Nanobody variants against a methyltransferase type 12 domain-containing protein

Target sequence: MSNVAATNEAHFNASASTYESRFAEALRIIGNEVGERSGWICPRWADMTGNAKSFRMLDYACGAGSMTRALLSHVSEVIGIDISQNMVEEYNKNITALGLPADKMFAKKGNLLSEKPSEEFSEPEYFNFDLVIIGFALHHFESPAFAMKRLVERLAPGGILVVLDFTEHTLKVEEGVTASGFGPGLRRQFEDAGVGDEFDYVIPDRGVMHGKPPKELRYFLARGERPKSTTLQS

Starting nanobody, with both chains numbered sequentially rather than by an antibody scheme: QVQLQESGGGLVQPGGSLRLSCAASGFDFINVVSSWVRQAPGEGREWVSSILGGRTYPYYADSVKGRFTIARDNVKNTLYLLMDSLKSDDTAVYYCARADPFTLETSWGQGTQVTVSS

Backbone model:
């Protein structure tokens, strides 16, 4: 008997580990966390029984679609938007690889945060989403507060904004900002953007390896709702 | 050791009905994107229908909408394609497929022949 083949396979598998493999691992960990928290993200999903009901999601700064795929079992339509054409192409290839219809789940190149977004994004299909998610991208914008307000405009009344980002990027936890200051600051950002209803957040115990060189980073998930109605809202 | 095995194909007259089944082992259909894909002789593969996991939200190609129904039995871990009002254009080998939404890994069955002929 010889386990040379088994030893070589184990060795090759170990040596195939790269920073791209570690990045994929981080996305898997985060995706699992998002999926397990789907009831916390949108409690209404538990009430959507019987006939399938439409649930529309905007995946902003969508990249290759990791957040779309994390919530795939709960949504019926997704529009991804990313400024990178390469990411849009990857997103759409992944939807095709999953065997999903491109007219119900697709990405487009775009920037909803410009002063004058492309005329396409004024069409009705780019509004009244039940959920808007932005993952690990909000810290790249010059004004995260402005970005959140523009994304909230895309929500239907009662729609949900979900934000994921590394804790170090949103509320400075470096140099002495305590955990007690993190939540109130994040709540104010959601309130200022108009999605403070039912605000909540969590910082999962398990961080992820990220960056060059890789280091363990903590991240948060936060959710809040746009008001469902005013007195005469139809 | 993901395995998918289709059954239920056969010869049927136009206007007839068939139920295709796909038994699975090594994974649960509720956790994946499940699809039916067909291939007519001399043609490429054509997507027919998909159903997502947790929620039962079906998708259909325009060519089969209204005639075919995709269904999933989570207890038996079996995917179905109920085909009504069959036409000669539906003649093909029908494949069951699954795709993992996180890894994008896909797996296919061996296929089952459906022949619609007078």
């Amino acid at each position: 008997m010889s386990n040379v083949a088994a030893t070589n396979e184990a060795h090759f598998n170990a040596s195939a580990s790269t920073y791209e493999s570690r990045f994929a691992e981080a996305l898997r960990i985060i995706g699992n966390e998002v999926g397990e928290r789907s009831g916390w993200i949108c409690p209404r999903w538990a009430d959507m029984t019987g006939n399938a009901k439409s649930f529309r999601m905007l995946d902003y700064a969508c990249g290759a679609g990791s957040m779309t795929r994390a919530l795939l079992s709960h949504v019926s339509e997704v529009i991804g938007i990313d400024i990178s054409q390469n990411m849009v192409e990857e997103y759409n290839k992944n939807i095709t690889a999953l065997g999903l219809p491109a007219d119900k789940m697709f990405a487009k190149k775009g920037n909803l945060l410009s002063e004058k977004p492309s005329e396409e994004f004024s069409e009705p299909e780019y509004f009244n989403f039940d959920l808007v998610i932005i993952g690990f991208a909000l810290h790249h914008f010059e004004s995260p507060a402005f970005a959140m307000k523009r994304l909230v405009e895309r929500l239907a009344p009662g729609g949900i904004l979900v934000v994921l980002d590394f804790t170090e990027h949103t509320l400075k936890v470096e140099e002495g900002v305590t955990a007690s200051g993190f939540g109130p600051g994040l709540r104010r950002q959601f309130e200022d953007a108009g999605v403070g209803d039912e605000f909540d957040y969590v910082i999962p115990d398990r961080g992820v390896m990220h960056g060059k060189p890789p280091k363990e980073l903590r991240y948060f998930l936060a959710r809040g709702e746009r008001p469902k109605s005013t007195t005469l809202q139809s | 050791q993901v395995q998918l095995q289709e059954s239920g194909g056969g010869l049927v007259q136009p206007g007839g009905s068939l139920r295709l089944s796909c038994a699975a082992s090594g994974f649960d259909f509720i956790n994946v994107v499940s699809s039916w894909v067909r291939q007519a002789p001399g043609e490429g593969r054509e997507w027919v229908s998909s159903i997502l996991g947790g929620r039962t939200y079906p998708y259909y190609a325009d060519s089969v909408k209204g005639r075919f129904t995709i269904a999933r039995d989570n207890v038996k871990n079996t995917l179905y394609l109920l085909m009504d009002s069959l036409k000669s254009d539906d003649t093909a080998v029908y494949y069951c497929a699954r795709a993992d939404p996180f890894t994008l890994e896909t797996s296919w069955g061996q296929g089952t022949q459906v022949t619609v002929s007078s």

All structures and binding effects here are computed, and none has been measured in an experiment.

1. Relative to the starting design, is a binder with phenylalanine in place of Ser35 and alanine in place of Thr56 tighter or looser? Prediction: Tighter. In CDR1, serine only grazes target Leu98 and Gly99, whereas the larger ring rests against both. Position 56, in CDR2, has no lasting contact either way. Binder Arg55 and Thr106 also gain hydrogen bonds to the target backbone, while Val33 and Tyr59 lose some packing. Neither substitution can be credited alone. Both are carried into the reference, meaning the best design so far, on which each trial builds.

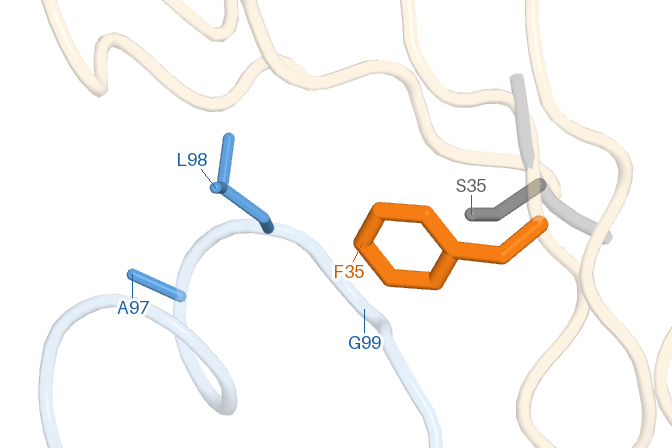
Phenylalanine (new side chain, orange) in place of Ser35 (old side chain, gray), with target Ala97, Leu98 and Gly99 (blue). These views use one predicted model apiece and draw its polar contacts as dashes; the text counts only contacts that most of the models share.

2. Are phenylalanine in place of Ala99 and glutamine in place of Leu104 likely to strengthen binding? Prediction: No, they probably weaken it greatly. In the reference, both CDR3 residues touch target Leu98, and binder Leu104 also meets target Arg69 and Asn94. The variant cannot be placed reliably, so its contacts are unknown. Crowding by the ring and the loss of a nonpolar side chain are both plausible causes. Neither substitution is kept.

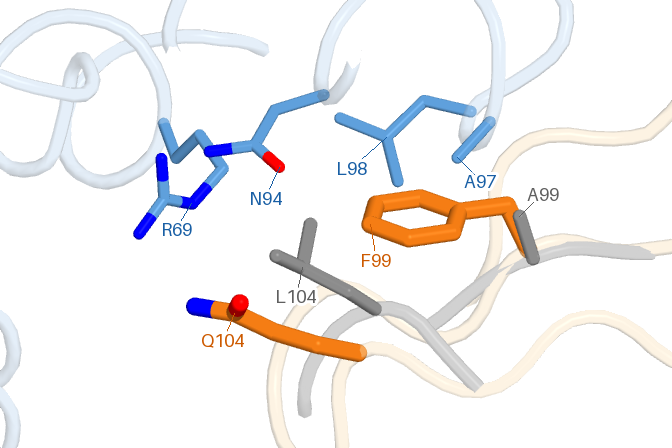
Phenylalanine in place of Ala99 and glutamine in place of Leu104, overlaid on the reference pose, with target Arg69, Asn94, Ala97 and Leu98.

3. Is the variant with glycine in place of Val33 a stronger binder than the reference? Prediction: No, much weaker. This CDR1 valine lies against target Leu100, while glycine, lacking a side chain, just brushes target Leu98. Binder Leu52 also parts from target Leu72, and binder Thr106 loses its hydrogen bond, though Arg55 gains one. Removing valine probably leaves a hydrophobic gap and may loosen the backbone. Val33 stays.

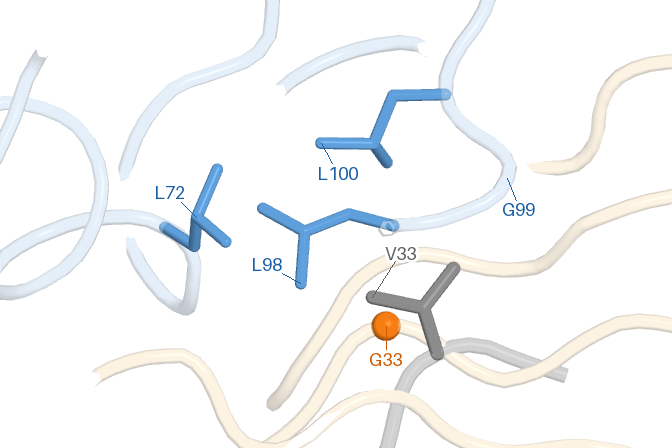
Glycine in place of Val33, with target Leu72, Leu98, Gly99 and Leu100.

4. Does aspartate in place of Leu104 make the nanobody bind better? Prediction: No, it binds worse. The CDR3 leucine's packing against target Arg69, Asn94 and Leu98 gives way to a salt bridge with Arg69. Binder Pro101 gains contacts, but binder Phe35 loses target Leu98 and binder Thr106 loses its hydrogen bond. The charge pair apparently does not repay the lost packing and the cost of drawing a carboxylate out of water. Leucine is retained.

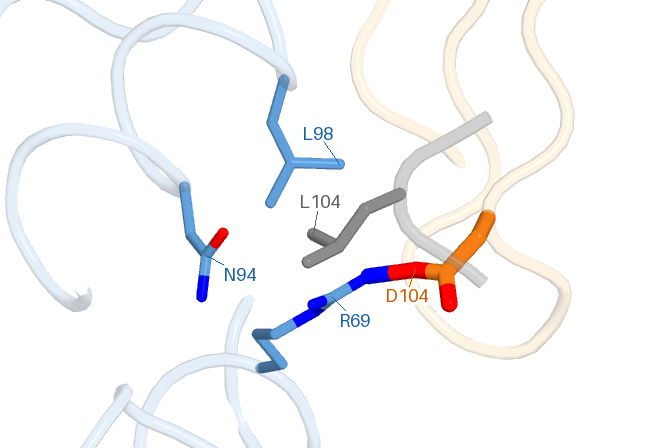
Aspartate in place of Leu104, with target Arg69, Asn94 and Leu98.

5. Compared with the reference, does tryptophan in place of Ala99 give a tighter or a looser binder? Prediction: Far looser. In CDR3, alanine's methyl group sits against target Leu98, and with tryptophan no dependable arrangement of the complex emerges. The likely reason is too little room for a large ring, which would also fit trial 2. Alanine stays.

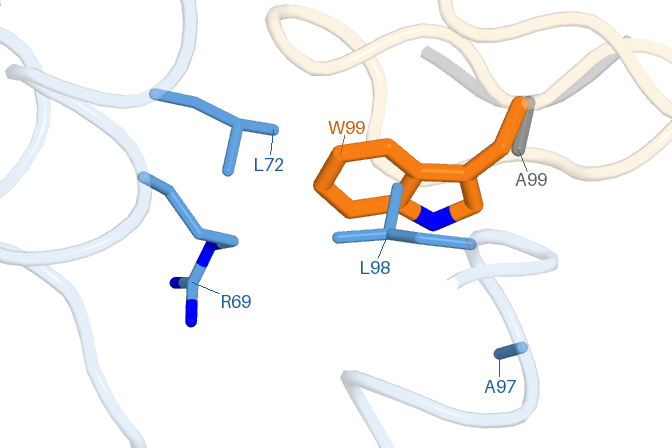
Tryptophan in place of Ala99, overlaid on the reference pose, with target Arg69, Leu72, Ala97 and Leu98.

6. Is asparagine in place of Leu104 likely to strengthen binding? Prediction: No, it probably weakens it. Where leucine fits against target Arg69, Asn94 and Leu98, asparagine only skims Arg69 and Leu98. Binder Arg55 also loses contacts with target Asn51 and Ser73. Since a neutral amide and a charged aspartate both fall short, this CDR3 site seems to favor nonpolar bulk. The reference is unchanged.

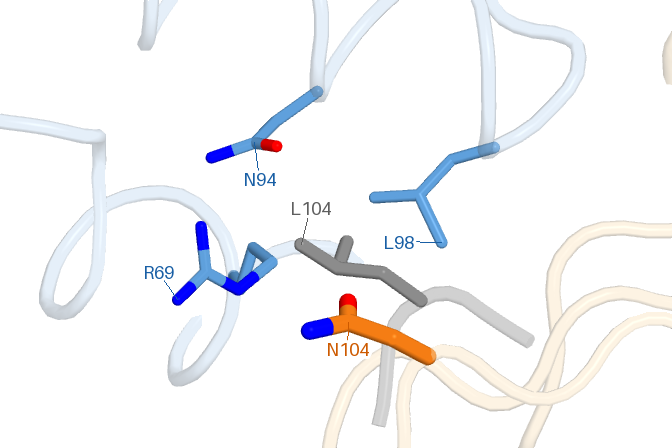
Asparagine in place of Leu104, with target Arg69, Asn94 and Leu98.

7. Is the variant with lysine in place of Arg55 a stronger binder than the reference? Prediction: No, weaker. This CDR2 arginine hydrogen-bonds to the backbone of target Asn51, Lys53 and His74. Lysine keeps the positive charge and the packing against target Ser73 and His74, but bonds to the backbone of target Trp45 instead. Charge alone seems insufficient, and the way a residue meets this loop's backbone may matter more. Arginine is kept.

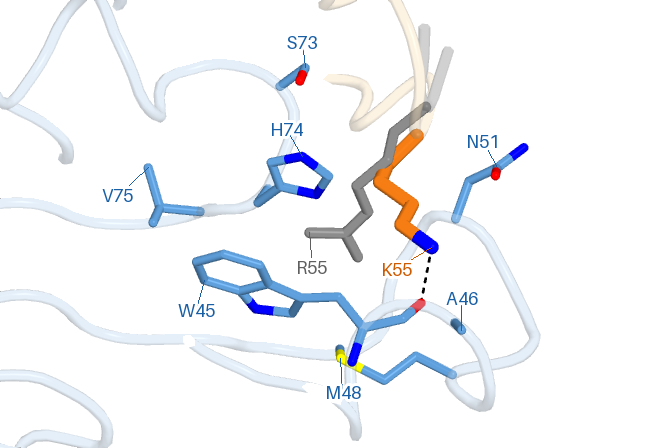
Lysine in place of Arg55, with target Trp45, Asn51, Ser73 and His74.

8. Does isoleucine in place of Leu52 improve binding? Prediction: Yes, binding goes up. Both isomers nestle against target Leu72 and Leu100 from CDR2, and elsewhere binder Arg55 loses its hydrogen bond to target Asn51, so the contacts do not explain the gain. Isoleucine branches closer to the backbone and may simply fit this hydrophobic patch better. Ile52 joins the reference.

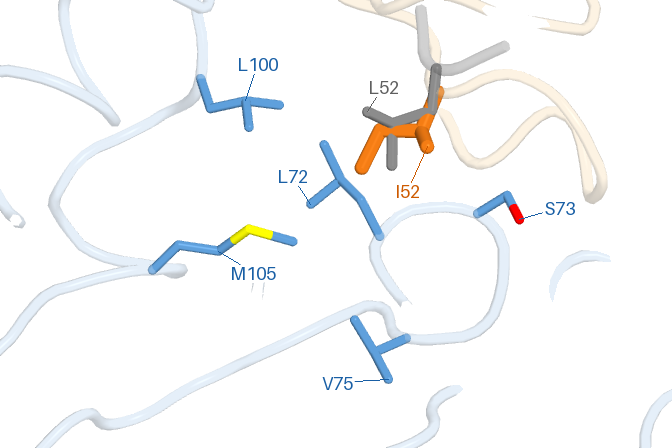
Isoleucine in place of Leu52, with target Leu72, Val75, Leu100 and Met105.

9. Relative to the reference, is a binder with serine in place of Phe35 tighter or looser? Prediction: Neither; affinity is about the same. Restoring serine reduces the contact with target Leu98 and Gly99 to a light touch, and binder Leu104 loses target Arg69. The ring thus appears dispensable here. The gain in trial 1 may owe something to Ala56, or the ring's value may depend on its neighbors. Phe35 remains.

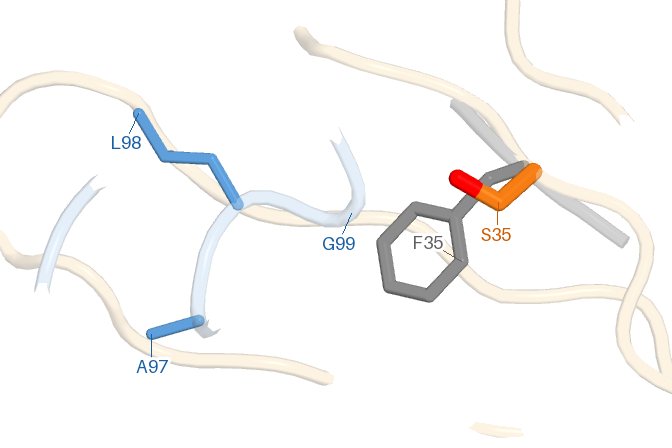
Serine in place of Phe35, with target Ala97, Leu98 and Gly99.

10. Is glutamine in place of Thr106 likely to strengthen binding? Prediction: Yes, likely. Either CDR3 residue hydrogen-bonds to the backbone of target Ala97. Meanwhile, binder Phe35 slips off target Leu98 and binder Leu104 off target Arg69, so the contacts offer no clear explanation. The longer, more flexible glutamine may make its bond with less strain. Gln106 is carried forward.

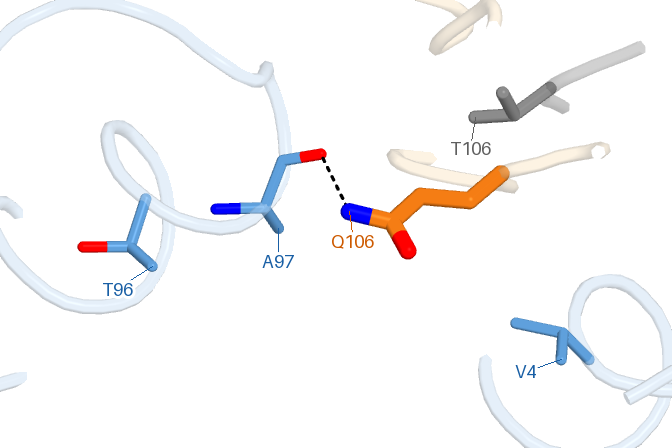
Glutamine in place of Thr106, with target Val4, Thr96 and Ala97.

11. With serine in place of Phe35 and asparagine in place of Arg55, is the binder stronger than the reference? Prediction: No, roughly equivalent. The ring's packing against target Gly99 becomes a faint contact with Leu98 and Gly99. Arginine lies along target Ser73 and His74; asparagine stays against His74 and forms backbone-to-backbone hydrogen bonds with target Ala52 and Ser73. These may compensate for the shorter side chain, though the pairing obscures individual effects. Neither is adopted.

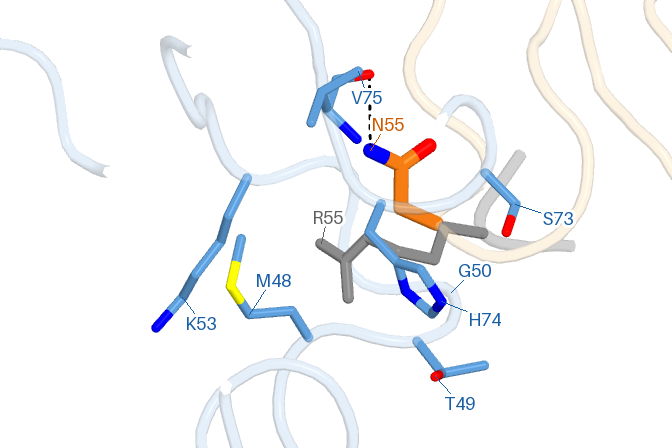
Asparagine in place of Arg55, with target Gly50, Lys53, Ser73 and His74.

12. Do tyrosine in place of Phe35 and isoleucine in place of Ser50 make the nanobody bind better? Prediction: No, it binds much worse. Tyrosine shifts the ring's contact from target Gly99 to Leu98 and hydrogen-bonds to that leucine's backbone. In CDR2, isoleucine touches target Leu100 but has no hydroxyl to keep serine's bond to the Gly99 backbone. The binder's framework Trp47 also loses target Gly99 and Pro101. Disruption around Gly99 probably outweighs new contacts elsewhere, but the blame cannot be divided. Both are dropped.

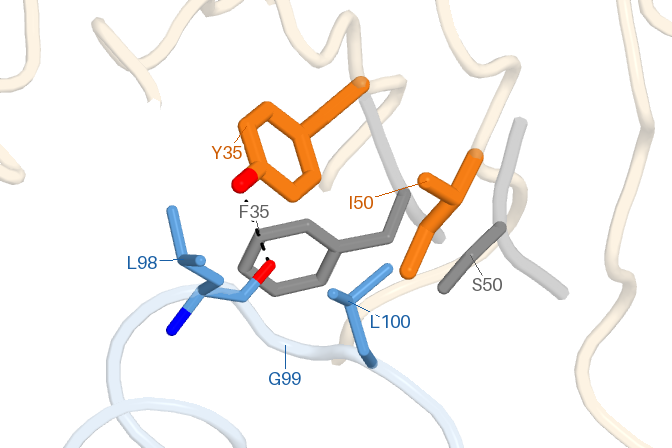
Tyrosine in place of Phe35 and isoleucine in place of Ser50, with target Leu98, Gly99 and Leu100.

13. Does tyrosine in place of Ile52 give a tighter or a looser binder than the reference? Prediction: Looser. Isoleucine spans target Leu72 and Leu100. Tyrosine keeps Leu72 but trades Leu100 for target Ser73, which binder Arg55 no longer touches. The long aromatic side chain seems to suit the space between the two leucines less well than a compact aliphatic one. Ile52 stays.

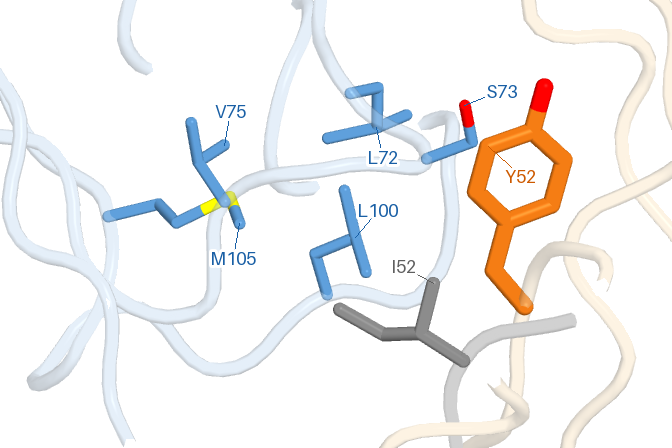
Tyrosine in place of Ile52, with target Leu72, Ser73 and Leu100.

14. Are threonine in place of Ser50 and glutamine in place of Arg55 likely to strengthen binding? Prediction: No, the pair is probably neutral. Threonine preserves the hydroxyl and the hydrogen bond to the backbone of target Gly99. Glutamine stays against target Ser73, gives up His74 and bonds to the backbone of Val75, while binder Tyr59 loses target Leu100. Both CDR2 replacements can still engage the target backbone, which may be why the pair is tolerated. The reference stands.

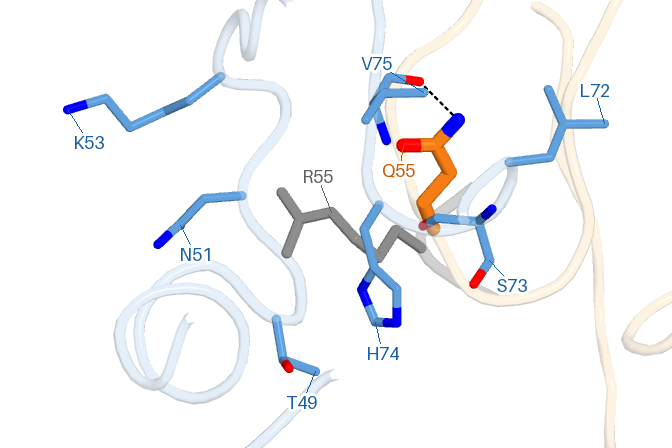
Glutamine in place of Arg55, with target Ser73, His74 and Val75.

15. Is the variant with isoleucine in place of Tyr59 and methionine in place of Gln106 a stronger binder? Prediction: No, far weaker. The CDR2 tyrosine hydrogen-bonds to the backbone of target Ser76 and lies across target Leu100, Pro101 and Lys104, while the CDR3 glutamine bonds to target Ala97. The variant yields no trustworthy structure of the complex. Its nonpolar side chains are poorly suited to replace those bonds, but either change could be responsible. Neither is kept.

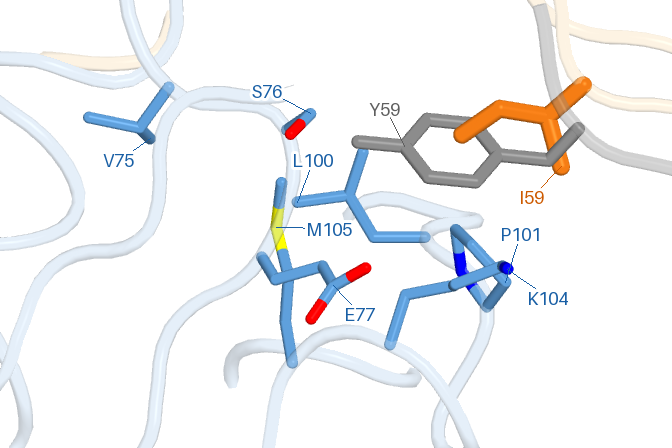
Isoleucine in place of Tyr59, with target Ser76, Leu100, Pro101 and Lys104.

16. Does phenylalanine in place of the binder's Pro101 improve binding? Prediction: Yes, binding goes up. Both CDR3 residues touch target Leu72 and hydrogen-bond through their backbone to target Arg69. The differences lie elsewhere: binder Phe102 gains target Leu27 and Arg28, and binder Phe35 regains target Leu98, though binder Tyr57 loses target Lys53. Releasing proline's backbone constraint may let the loop settle against the target helix. Phe101 enters the reference.

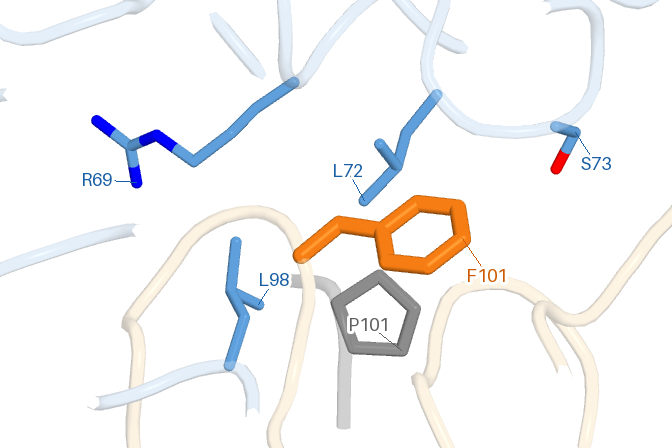
Phenylalanine in place of binder Pro101, with target Arg69, Leu72, Ser73 and Leu98.

17. Relative to the reference, is a binder with histidine in place of Phe35 tighter or looser? Prediction: Much looser. Phenylalanine rests on target Leu98 and Gly99. Histidine keeps Gly99, bonds to the Leu98 backbone and meets target Phe12 in an altered pose. Binder Trp47 and Ser50 both lose their hydrogen bonds to Gly99, and new contacts with target Asn8 and His11 apparently do not compensate. Since small serine is tolerated, the trouble may be a bulky polar ring seeking its own bonding partner, consistent with trial 12. Phe35 stays.

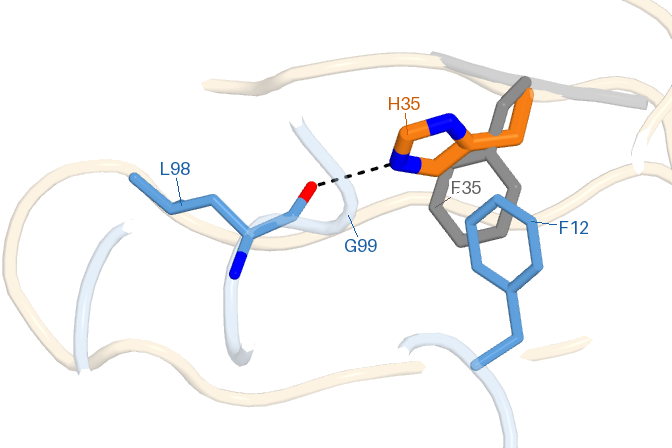
Histidine in place of Phe35, with the reference binder overlaid on the new pose, beside target Phe12, Leu98 and Gly99.

The best design overall comes from trial 16 and is predicted to bind far better than the start. It carries Phe35, Ile52, Ala56, Phe101 and Gln106.

Final sequence: QVQLQESGGGLVQPGGSLRLSCAASGFDFINVVSFWVRQAPGEGREWVSSIIGGRAYPYYADSVKGRFTIARDNVKNTLYLLMDSLKSDDTAVYYCARADFFTLEQSWGQGTQVTVSS

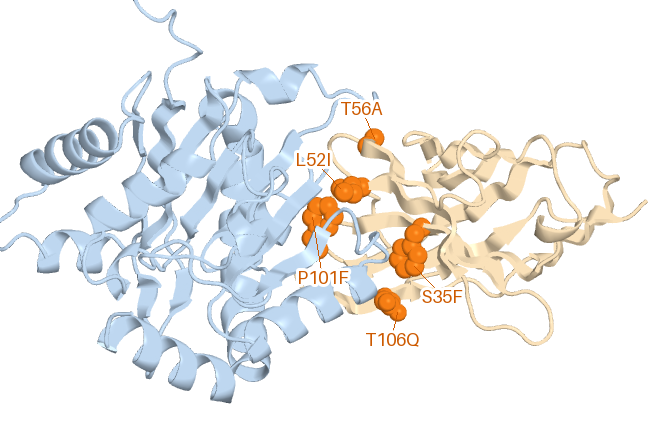
The whole final complex, with the target pale blue, the binder pale orange and the side chains that differ from the start as orange spheres.

The predictions favor close-fitting nonpolar side chains over target Leu72, Leu98 and Leu100. On the binder, that means valine at 33, isoleucine at 52, a small alanine at 99 and leucine at 104. Phenylalanine is preferred to proline at 101, with neighboring Phe102 reaching the helix around target Leu27.

Around this patch, they favor hydrogen bonds to the target backbone: binder Trp47 and a small hydroxyl residue at 50 to target Gly99, binder Tyr59 to target Ser76, and binder Gln106 to target Ala97. Binder position 35 accepts phenylalanine or serine, and 55 accepts arginine or, in the pairs tried, asparagine or glutamine.

The predictions argue against glycine at 33, histidine at 35, tyrosine at 52, lysine at 55, large rings at 99 and short polar residues at 104, even one that gains a salt bridge. Tyr35 with Ile50, and Ile59 with Met106, are strongly disfavored as pairs.